The starting design is a nanobody that lays its CDR2 and CDR3 loops across a largely helical face of a DUF721 domain-containing protein from Bacteroidia. All structures and binding effects here come from computation, not experiment.

Target: MRKRNTESIGEVLRQFFEENQFFKRKFAESRAVTGWSKLLGSMISSYTTNIYLRNGVLYVSLSSSVLRSELMMAKDKLIAKLNEHAGMPVVNDIVFR

Starting nanobody: EVQLAESGGGLVEPGGSLRLSCAASGRPISRHIMGWGRQAPGKQRELVATITTRGLIDYVDSVKGRFTISRDNAKNTVYLQMNSLKPEDTAVYYCNAIDLARLPFDSESWGQGTQVTVSS

Co-folded model of the target and the binder:
Amino acid sequence: MRKRNTESIGEVLRQFFEENQFFKRKFAESRAVTGWSKLLGSMISSYTTNIYLRNGVLYVSLSSSVLRSELMMAKDKLIAKLNEHAGMPVVNDIVFR
Amino acid sequence: EVQLAESGGGLVEPGGSLRLSCAASGRPISRHIMGWGRQAPGKQRELVATITTRGLIDYVDSVKGRFTISRDNAKNTVYLQMNSLKPEDTAVYYCNAIDLARLPFDSESWGQGTQVTVSS
Repeated sequence: MRKRNTESIGEVLRQFFEENQFFKRKFAESRAVTGWSKLLGSMISSYTTNIYLRNGVLYVSLSSSVLRSELMMAKDKLIAKLNEHAGMPVVNDIVFR
Repeated sequence: EVQLAESGGGLVEPGGSLRLSCAASGRPISRHIMGWGRQAPGKQRELVATITTRGLIDYVDSVKGRFTISRDNAKNTVYLQMNSLKPEDTAVYYCNAIDLARLPFDSESWGQGTQVTVSS
């Protein structure tokens, strides 16, 4: 049985826009996570034991408590640079563990 | 950009001491996270010691109690005092500097390295 097409042109365009924005955000989120090592270099990357982005929060696990403290003081700059690298504002906060 | 030049490496007997120096030029190191890494033959470079802009220090476990990192911002120099040296400490030692203000590029600099050899 063929599905009856009752969707308006506006409904079809809205669905396309929503899917496009979803993929753009997923790509930007991936860039933000991979951007950590590219932006901060090999030393900080070697101290980074885990990193993931969830609900706008980048969770970064560090094996050095002193480096954790130093990066916490630079949080706002790190967020700005990660979002610039990502191409859109996908990081709202960083939680250092 | 900061340039880093290490010195003070050499050949030493087990139990001996060496003091490495890292002279920085081009920029003051007062805003840099400074550190030392080392690379033994056939191995990946590993971190040894880190000193933050505020003077907080971290060491890898294998050197705790034997190595001391320090910085002298007035002389633009970082030091690594290495005591009770073991054959396992044999490596090329590299100085490292990180300036978070220079993100995303040129935030990390490494020196050319200085050889430390511990053998009987």

Numbering runs sequentially along each chain, without antibody conventions. CDR2 meets the target's Tyr47, Ser64, Val66 and Glu70, while CDR3 covers its stretch from Leu39 to Ile44 and reaches Leu71 and Lys81. Mutated residues always belong to the binder, and their contact partners to the target.

Problem: Leu100 rests against Leu71, Leu103 against Leu39, Leu40 and Lys81, and Pro104 against Leu39. What would you anticipate from L100H, L103N and P104G?

Solution: Essentially no predicted change, so the start remains the running best. His100 reaches Glu70 and Leu71, while Asn103 and Gly104 only graze the target. A new contact between binder Phe105 and target His85 may help compensate.

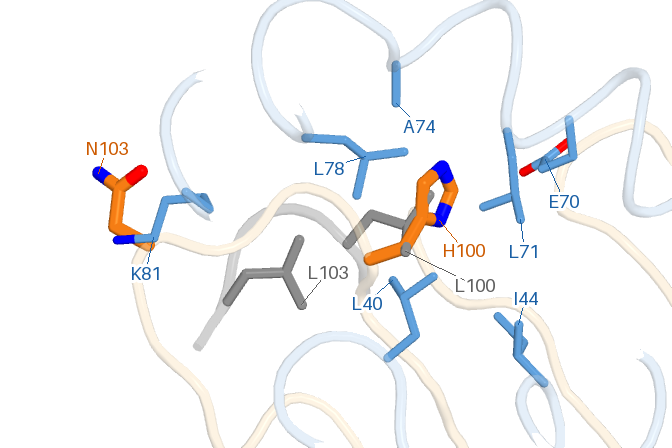
L100H and L103N near target Leu40, Leu71 and Lys81, with old side chains gray, new ones orange and target residues blue. These views use one predicted model apiece and draw its polar contacts as dashes; the text follows the consensus of the predictions, so the two can differ.

Problem: Asp58 hydrogen-bonds to Ser64 and touches Val66; Ser107 hydrogen-bonds to Leu39's backbone. Do D58Q and S107A leave binding better or worse?

Solution: Much worse, by prediction, and no reliable pose emerges. Alanine lacks serine's hydroxyl, but neither mutation can be singled out.

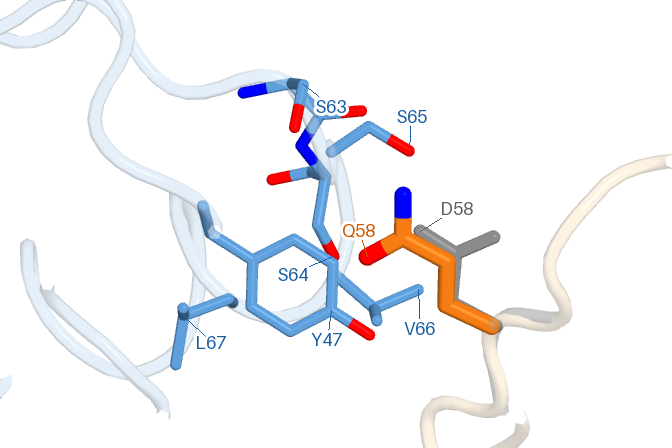
D58Q overlaid on the earlier pose, beside target Ser64 and Val66.

Problem: Leu56 leans on Val66. Is the L56Q variant likely to gain or lose affinity?

Solution: Likely neither; predicted affinity holds, and the running best stands. Gln56 still meets Val66, suggesting this contact does not require a hydrophobic side chain.

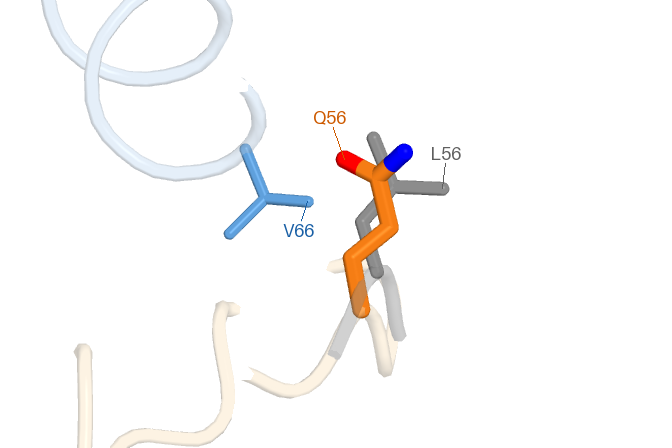
L56Q beside target Val66.

Problem: Asp58 bonds to Ser64, Ala101 grazes Lys77, and Glu108 bonds to Ser42 and Met43's backbone. Do D58E, A101L and E108D weaken or strengthen binding?

Solution: Neither; modelled binding is steady, so none is kept. Glu58 retains the Ser64 bond, Leu101's backbone bonds to Lys77, and the shorter Asp108 holds Ser42 but loses Met43. Gains and losses may cancel.

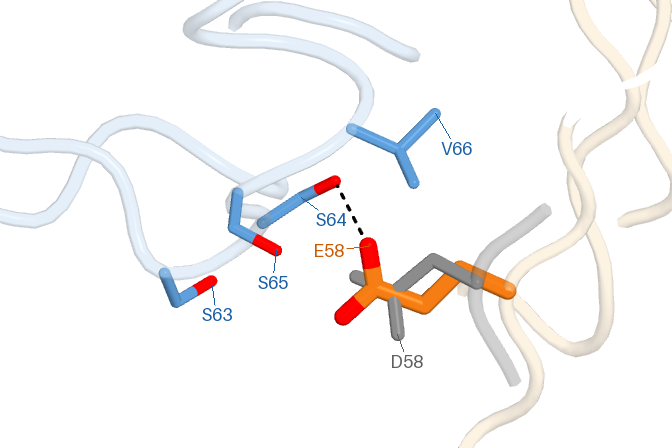
D58E beside target Ser64 and Val66.

Problem: Ile33 in CDR1 sits against Glu70, and Ile57 brushes Val66. If you tried I33P and I57T, what would you expect?

Solution: A predicted decline, without a dependable pose. Proline restricts the backbone and could distort CDR1, though its effect is not isolated.

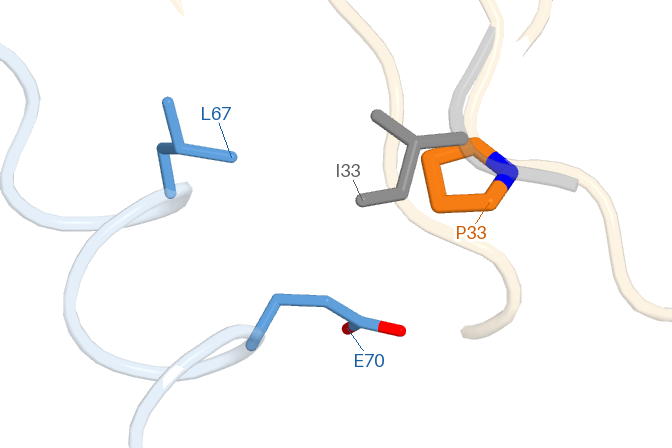
I33P overlaid on the earlier pose, near target Leu67 and Glu70.

Problem: Thr53 bonds to Glu70, Ile57 brushes Val66, Asn96 touches Met43, and Leu103 meets Leu39, Leu40 and Lys81. Tell me whether a variant with T53S, I57T, N96Q and L103E binds the target better or worse than the running best.

Solution: Worse, in the prediction, and the pose is uncertain. A charge beside the target's leucines could be costly, but any of these mutations might contribute.

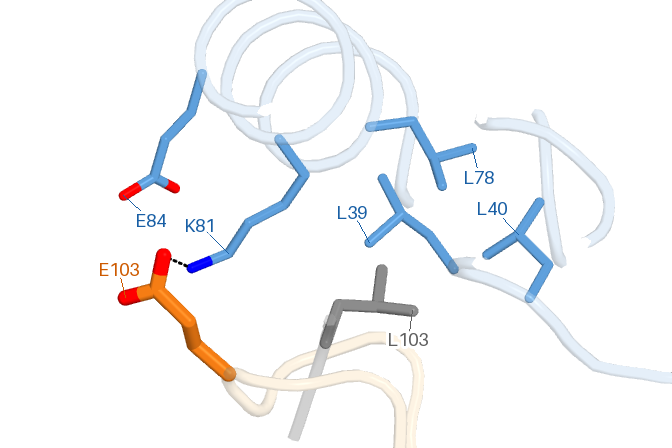
L103E among target Leu39, Leu40 and Lys81.

Problem: Met34 has no lasting contact with the target. Assess whether M34V gains or loses affinity.

Solution: It gains predicted affinity and becomes the running best. Val34 only skims Met43, but binder Ile33 now lies against Met43, and binder Thr53 adds a backbone hydrogen bond to Glu70. The benefit is probably indirect, with the smaller side chain letting neighboring residues settle.

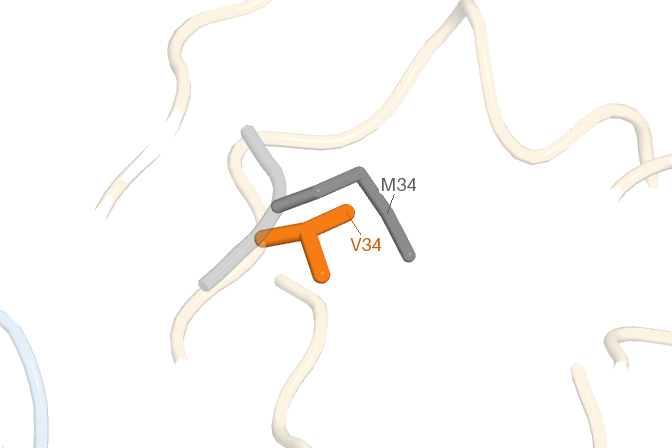
M34V, with no target residue close enough to draw.

Problem: Ile57 brushes Val66, and Pro104 now contacts Leu39 and Lys81. Do I57T and P104R strengthen or weaken binding?

Solution: They strengthen modelled binding, and both carry forward. Thr57 and Arg104 make only glancing contacts. Elsewhere binder Ile33 gains Leu67 and binder Leu100 gains Ala74, while some hydrogen bonds disappear, leaving no clear explanation. I57T evidently need not have caused the earlier declines.

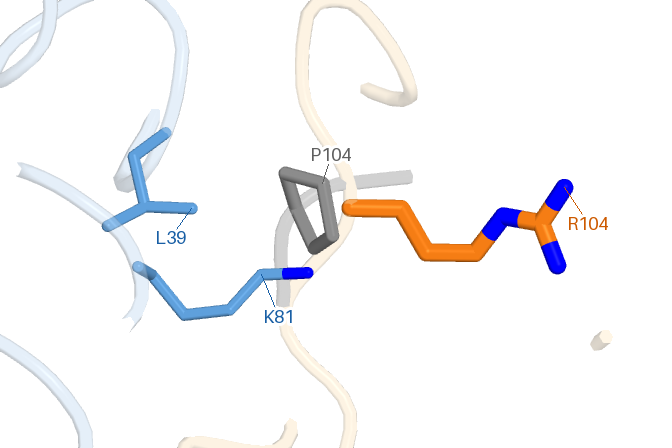
P104R near target Leu39 and Lys81.

Problem: Ala101 grazes Lys77, Phe105 spreads over Gly35, Lys38, Leu39, Lys81 and His85, and Asp106 shares a backbone hydrogen bond with Lys38. What do you anticipate from A101E, F105P and D106G?

Solution: A predicted improvement, giving a new running best. Glu101 forms a salt bridge with Lys77, Pro105 keeps only Leu39, and Gly106 preserves the backbone bond, which needs no side chain. Charge pairing or a better loop shape may outweigh the lost aromatic contacts.

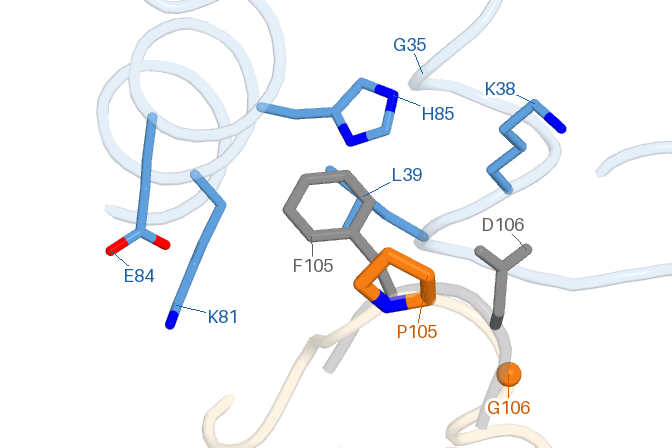
F105P and D106G near target Lys38, Leu39 and His85.

Problem: Thr50 nestles against Met43 and Tyr47, hydrogen-bonding to the latter. Is binding better or worse with T50D?

Solution: Worse, as computed. Asp50 keeps the Tyr47 bond but loses Met43. Threonine offers both a hydroxyl and a methyl group, and a charged carboxylate probably suits this greasy spot less well.

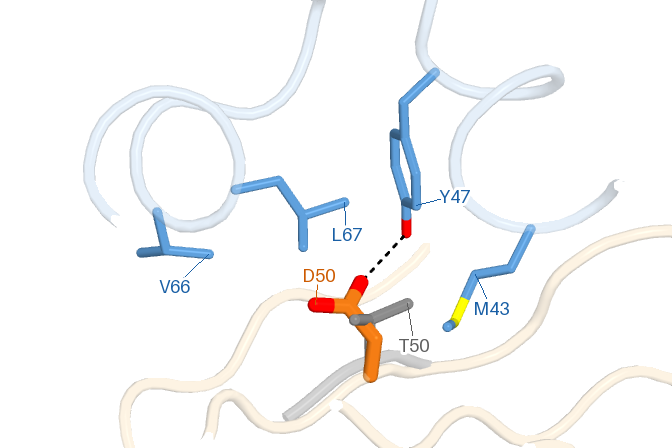
T50D beside target Met43 and Tyr47.

Problem: Val34 skims Met43, and Thr52 contacts Val66 and Glu70. Would a variant with V34Y and T52I gain or lose affinity?

Solution: It is predicted to lose a great deal. Ile52 keeps both partners and Tyr34 has none, while binder Thr53 loses its backbone bond to Glu70. Bulk at 34 may undo what valine allowed, although T52I could also contribute.

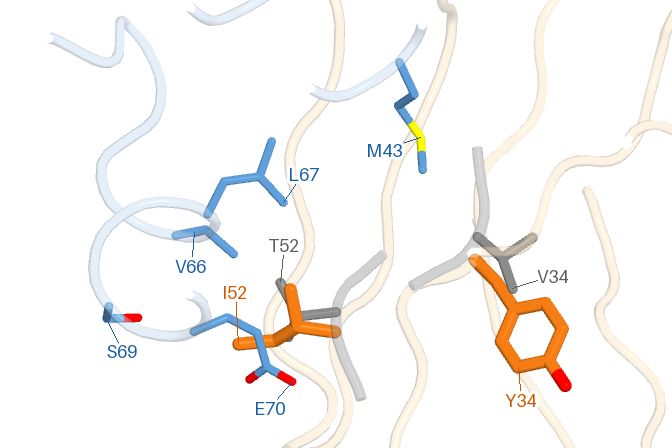
V34Y and T52I with target Met43, Val66 and Glu70.

Problem: Leu56 leans on Val66, Asp58 bonds to Ser64, Asp99 lacks a steady partner, and Ser107 now just brushes Leu39. Do L56G, D58V, D99N and S107G weaken or strengthen binding?

Solution: They strengthen predicted binding, and all join the running best. Val58 fits against Tyr47, Ser64 and Val66, while the other new residues make little or no contact. Compact nonpolar packing may be worth more here than the hydrogen bond, though credit is shared. The salt bridge to target Lys77 disappears, so it seems dispensable.

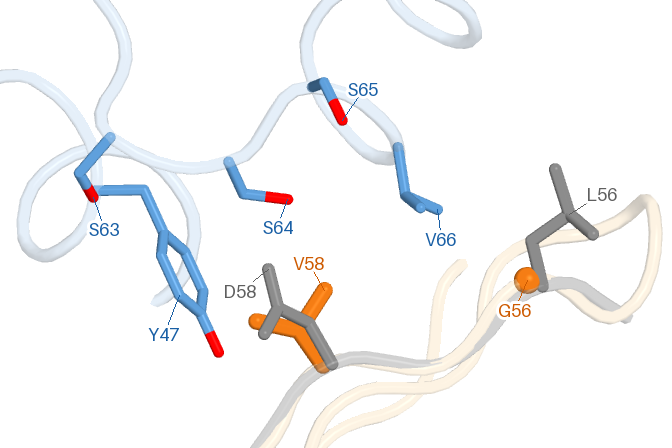
D58V and L56G near target Tyr47, Ser64 and Val66.

Problem: Ile33 touches Met43 and Glu70, Gly56 grazes Val66, Val58 meets Tyr47, Ser64 and Val66, and Pro105 touches Leu39. What would I33V, G56L, V58E and P105F do?

Solution: Predicted binding declines. Val33 keeps its partners, Leu56 regains Val66, Glu58 bonds to Ser64 but loses Val66, and Phe105 recovers its broad footprint. Restoring bulk and charge may strain the fit; extra contacts alone guarantee nothing.

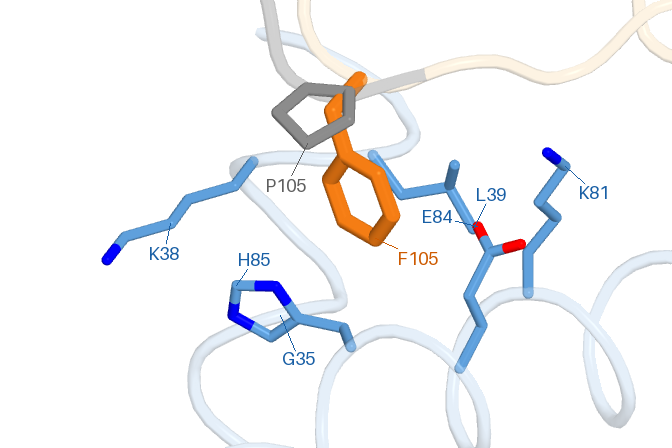
P105F near target Lys38, Leu39, Lys81 and His85.

Problem: Ile33 touches Met43 and Glu70, and Thr50 bonds to Tyr47 beside Met43. Do I33L and T50F leave binding better or worse than the running best?

Solution: Worse, according to the model. Leu33 loses Glu70, and Phe50 reaches Leu67 but cannot supply the Tyr47 hydrogen bond. Together with T50D, this suggests that position 50 prefers something small, polar and uncharged.

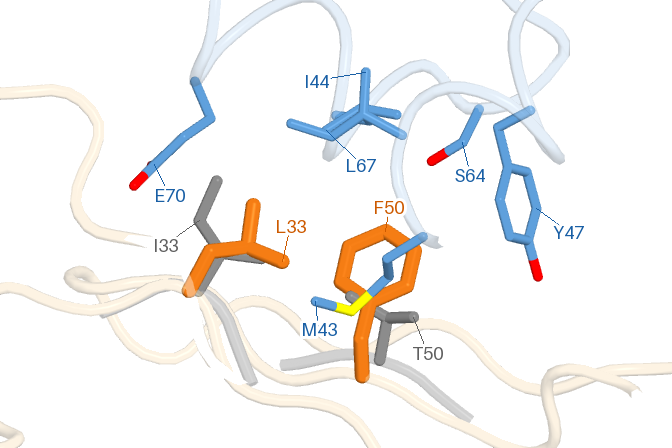
I33L and T50F with target Met43, Tyr47, Leu67 and Glu70.

Problem: Arg54 lies against Met73. Assess whether R54K gains or loses affinity.

Solution: Probably neither; computed affinity holds, and arginine stays. Lys54 only brushes Glu70 and Met73, while binder Thr52 gains a hydrogen bond to Glu70, perhaps compensating.

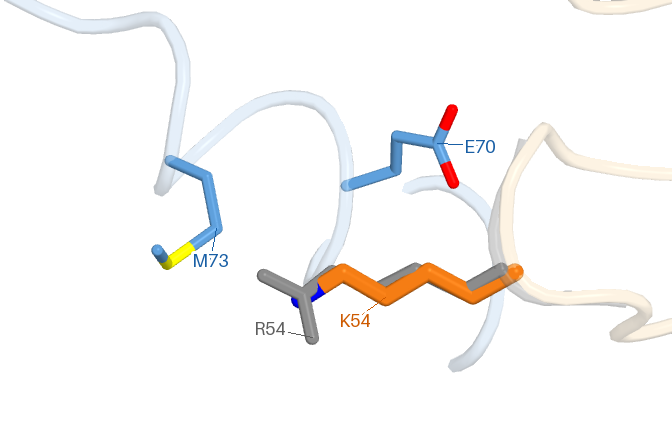
R54K near target Glu70 and Met73.

Problem: Ala97 has no steady partner, Leu100 contacts Leu71 and Ala74, and Gly106 bonds to Lys38's backbone. Do A97K, L100F and G106N strengthen or weaken binding?

Solution: They sharply weaken predicted binding. Lys97 grazes Met43, Phe100 adds Leu40 and Leu78, and Asn106 keeps the backbone bond. Those contacts do not explain the drop, though larger side chains might crowd CDR3.

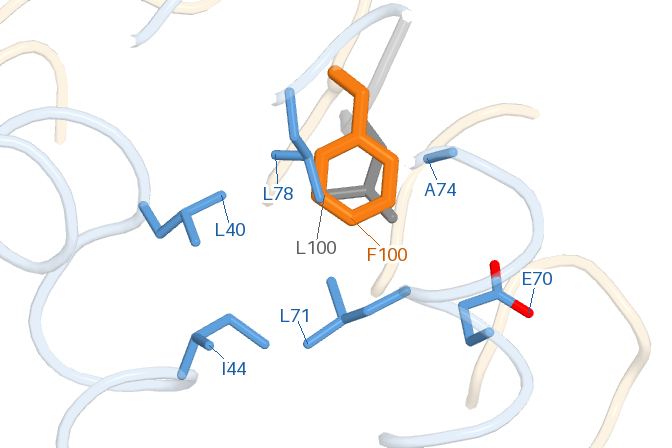
L100F among target Leu40, Leu71, Ala74 and Leu78.

Problem: Val58 meets Tyr47, Ser64 and Val66, Asn96 touches Met43, and Leu100 contacts Leu71 and Ala74. What do you anticipate from V58H, N96Y and L100N?

Solution: A steep predicted decline, with no trustworthy pose. Rings at 58 and 96 may not fit, and asparagine gives up leucine's nonpolar surface, but the causes cannot be separated.

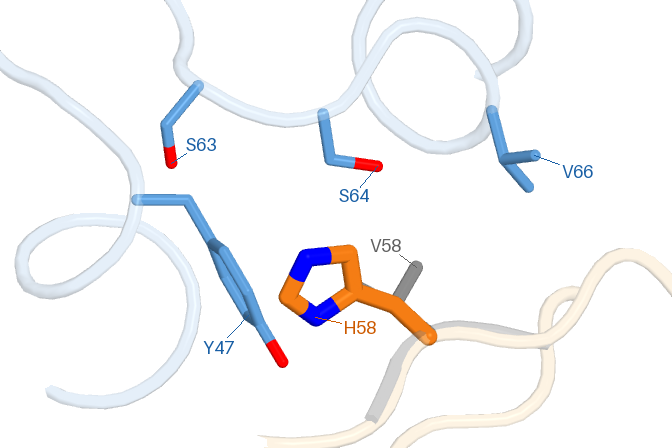
V58H overlaid on the earlier pose, near target Tyr47, Ser64 and Val66.

The overall best carries M34V, L56G, I57T, D58V, D99N, A101E, P104R, F105P, D106G and S107G. It is predicted to bind far better than the start, with a confidently modelled interface.

Final nanobody: EVQLAESGGGLVEPGGSLRLSCAASGRPISRHIVGWGRQAPGKQRELVATITTRGGTVYVDSVKGRFTISRDNAKNTVYLQMNSLKPEDTAVYYCNAINLERLRPGGESWGQGTQVTVSS

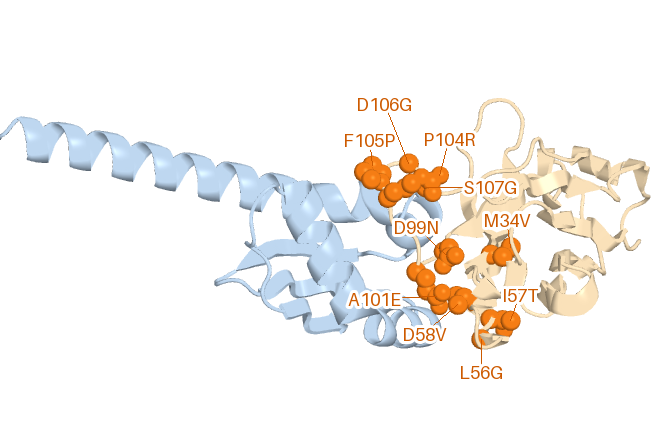
The final complex, target pale blue and binder pale orange, with side chains that differ from the start as orange spheres.

Against this target, the predictions favor modest nonpolar side chains: binder Ile33 at Met43, Val58 between Tyr47 and Val66, Ile98 at Leu40, Leu100 at Leu71 and Ala74, and Leu103 at Leu40 and Leu78. Polar anchors accompany them: binder Thr50 bonds to Tyr47, Thr53 to Glu70, Glu108 to Ser42 and Met43, and Gly106's backbone to Lys38. Binder positions 54 and 56 tolerate some substitution.

The clearest single-mutation lessons are to prefer valine over methionine at binder position 34 and to avoid aspartate at 50. Less certainly, because the mutations came in groups, the predictions disfavor replacing Ile33, enlarging Asn96, and placing aromatic rings at binder positions 34, 50 or 58. They reward a compact fit more consistently than added contacts.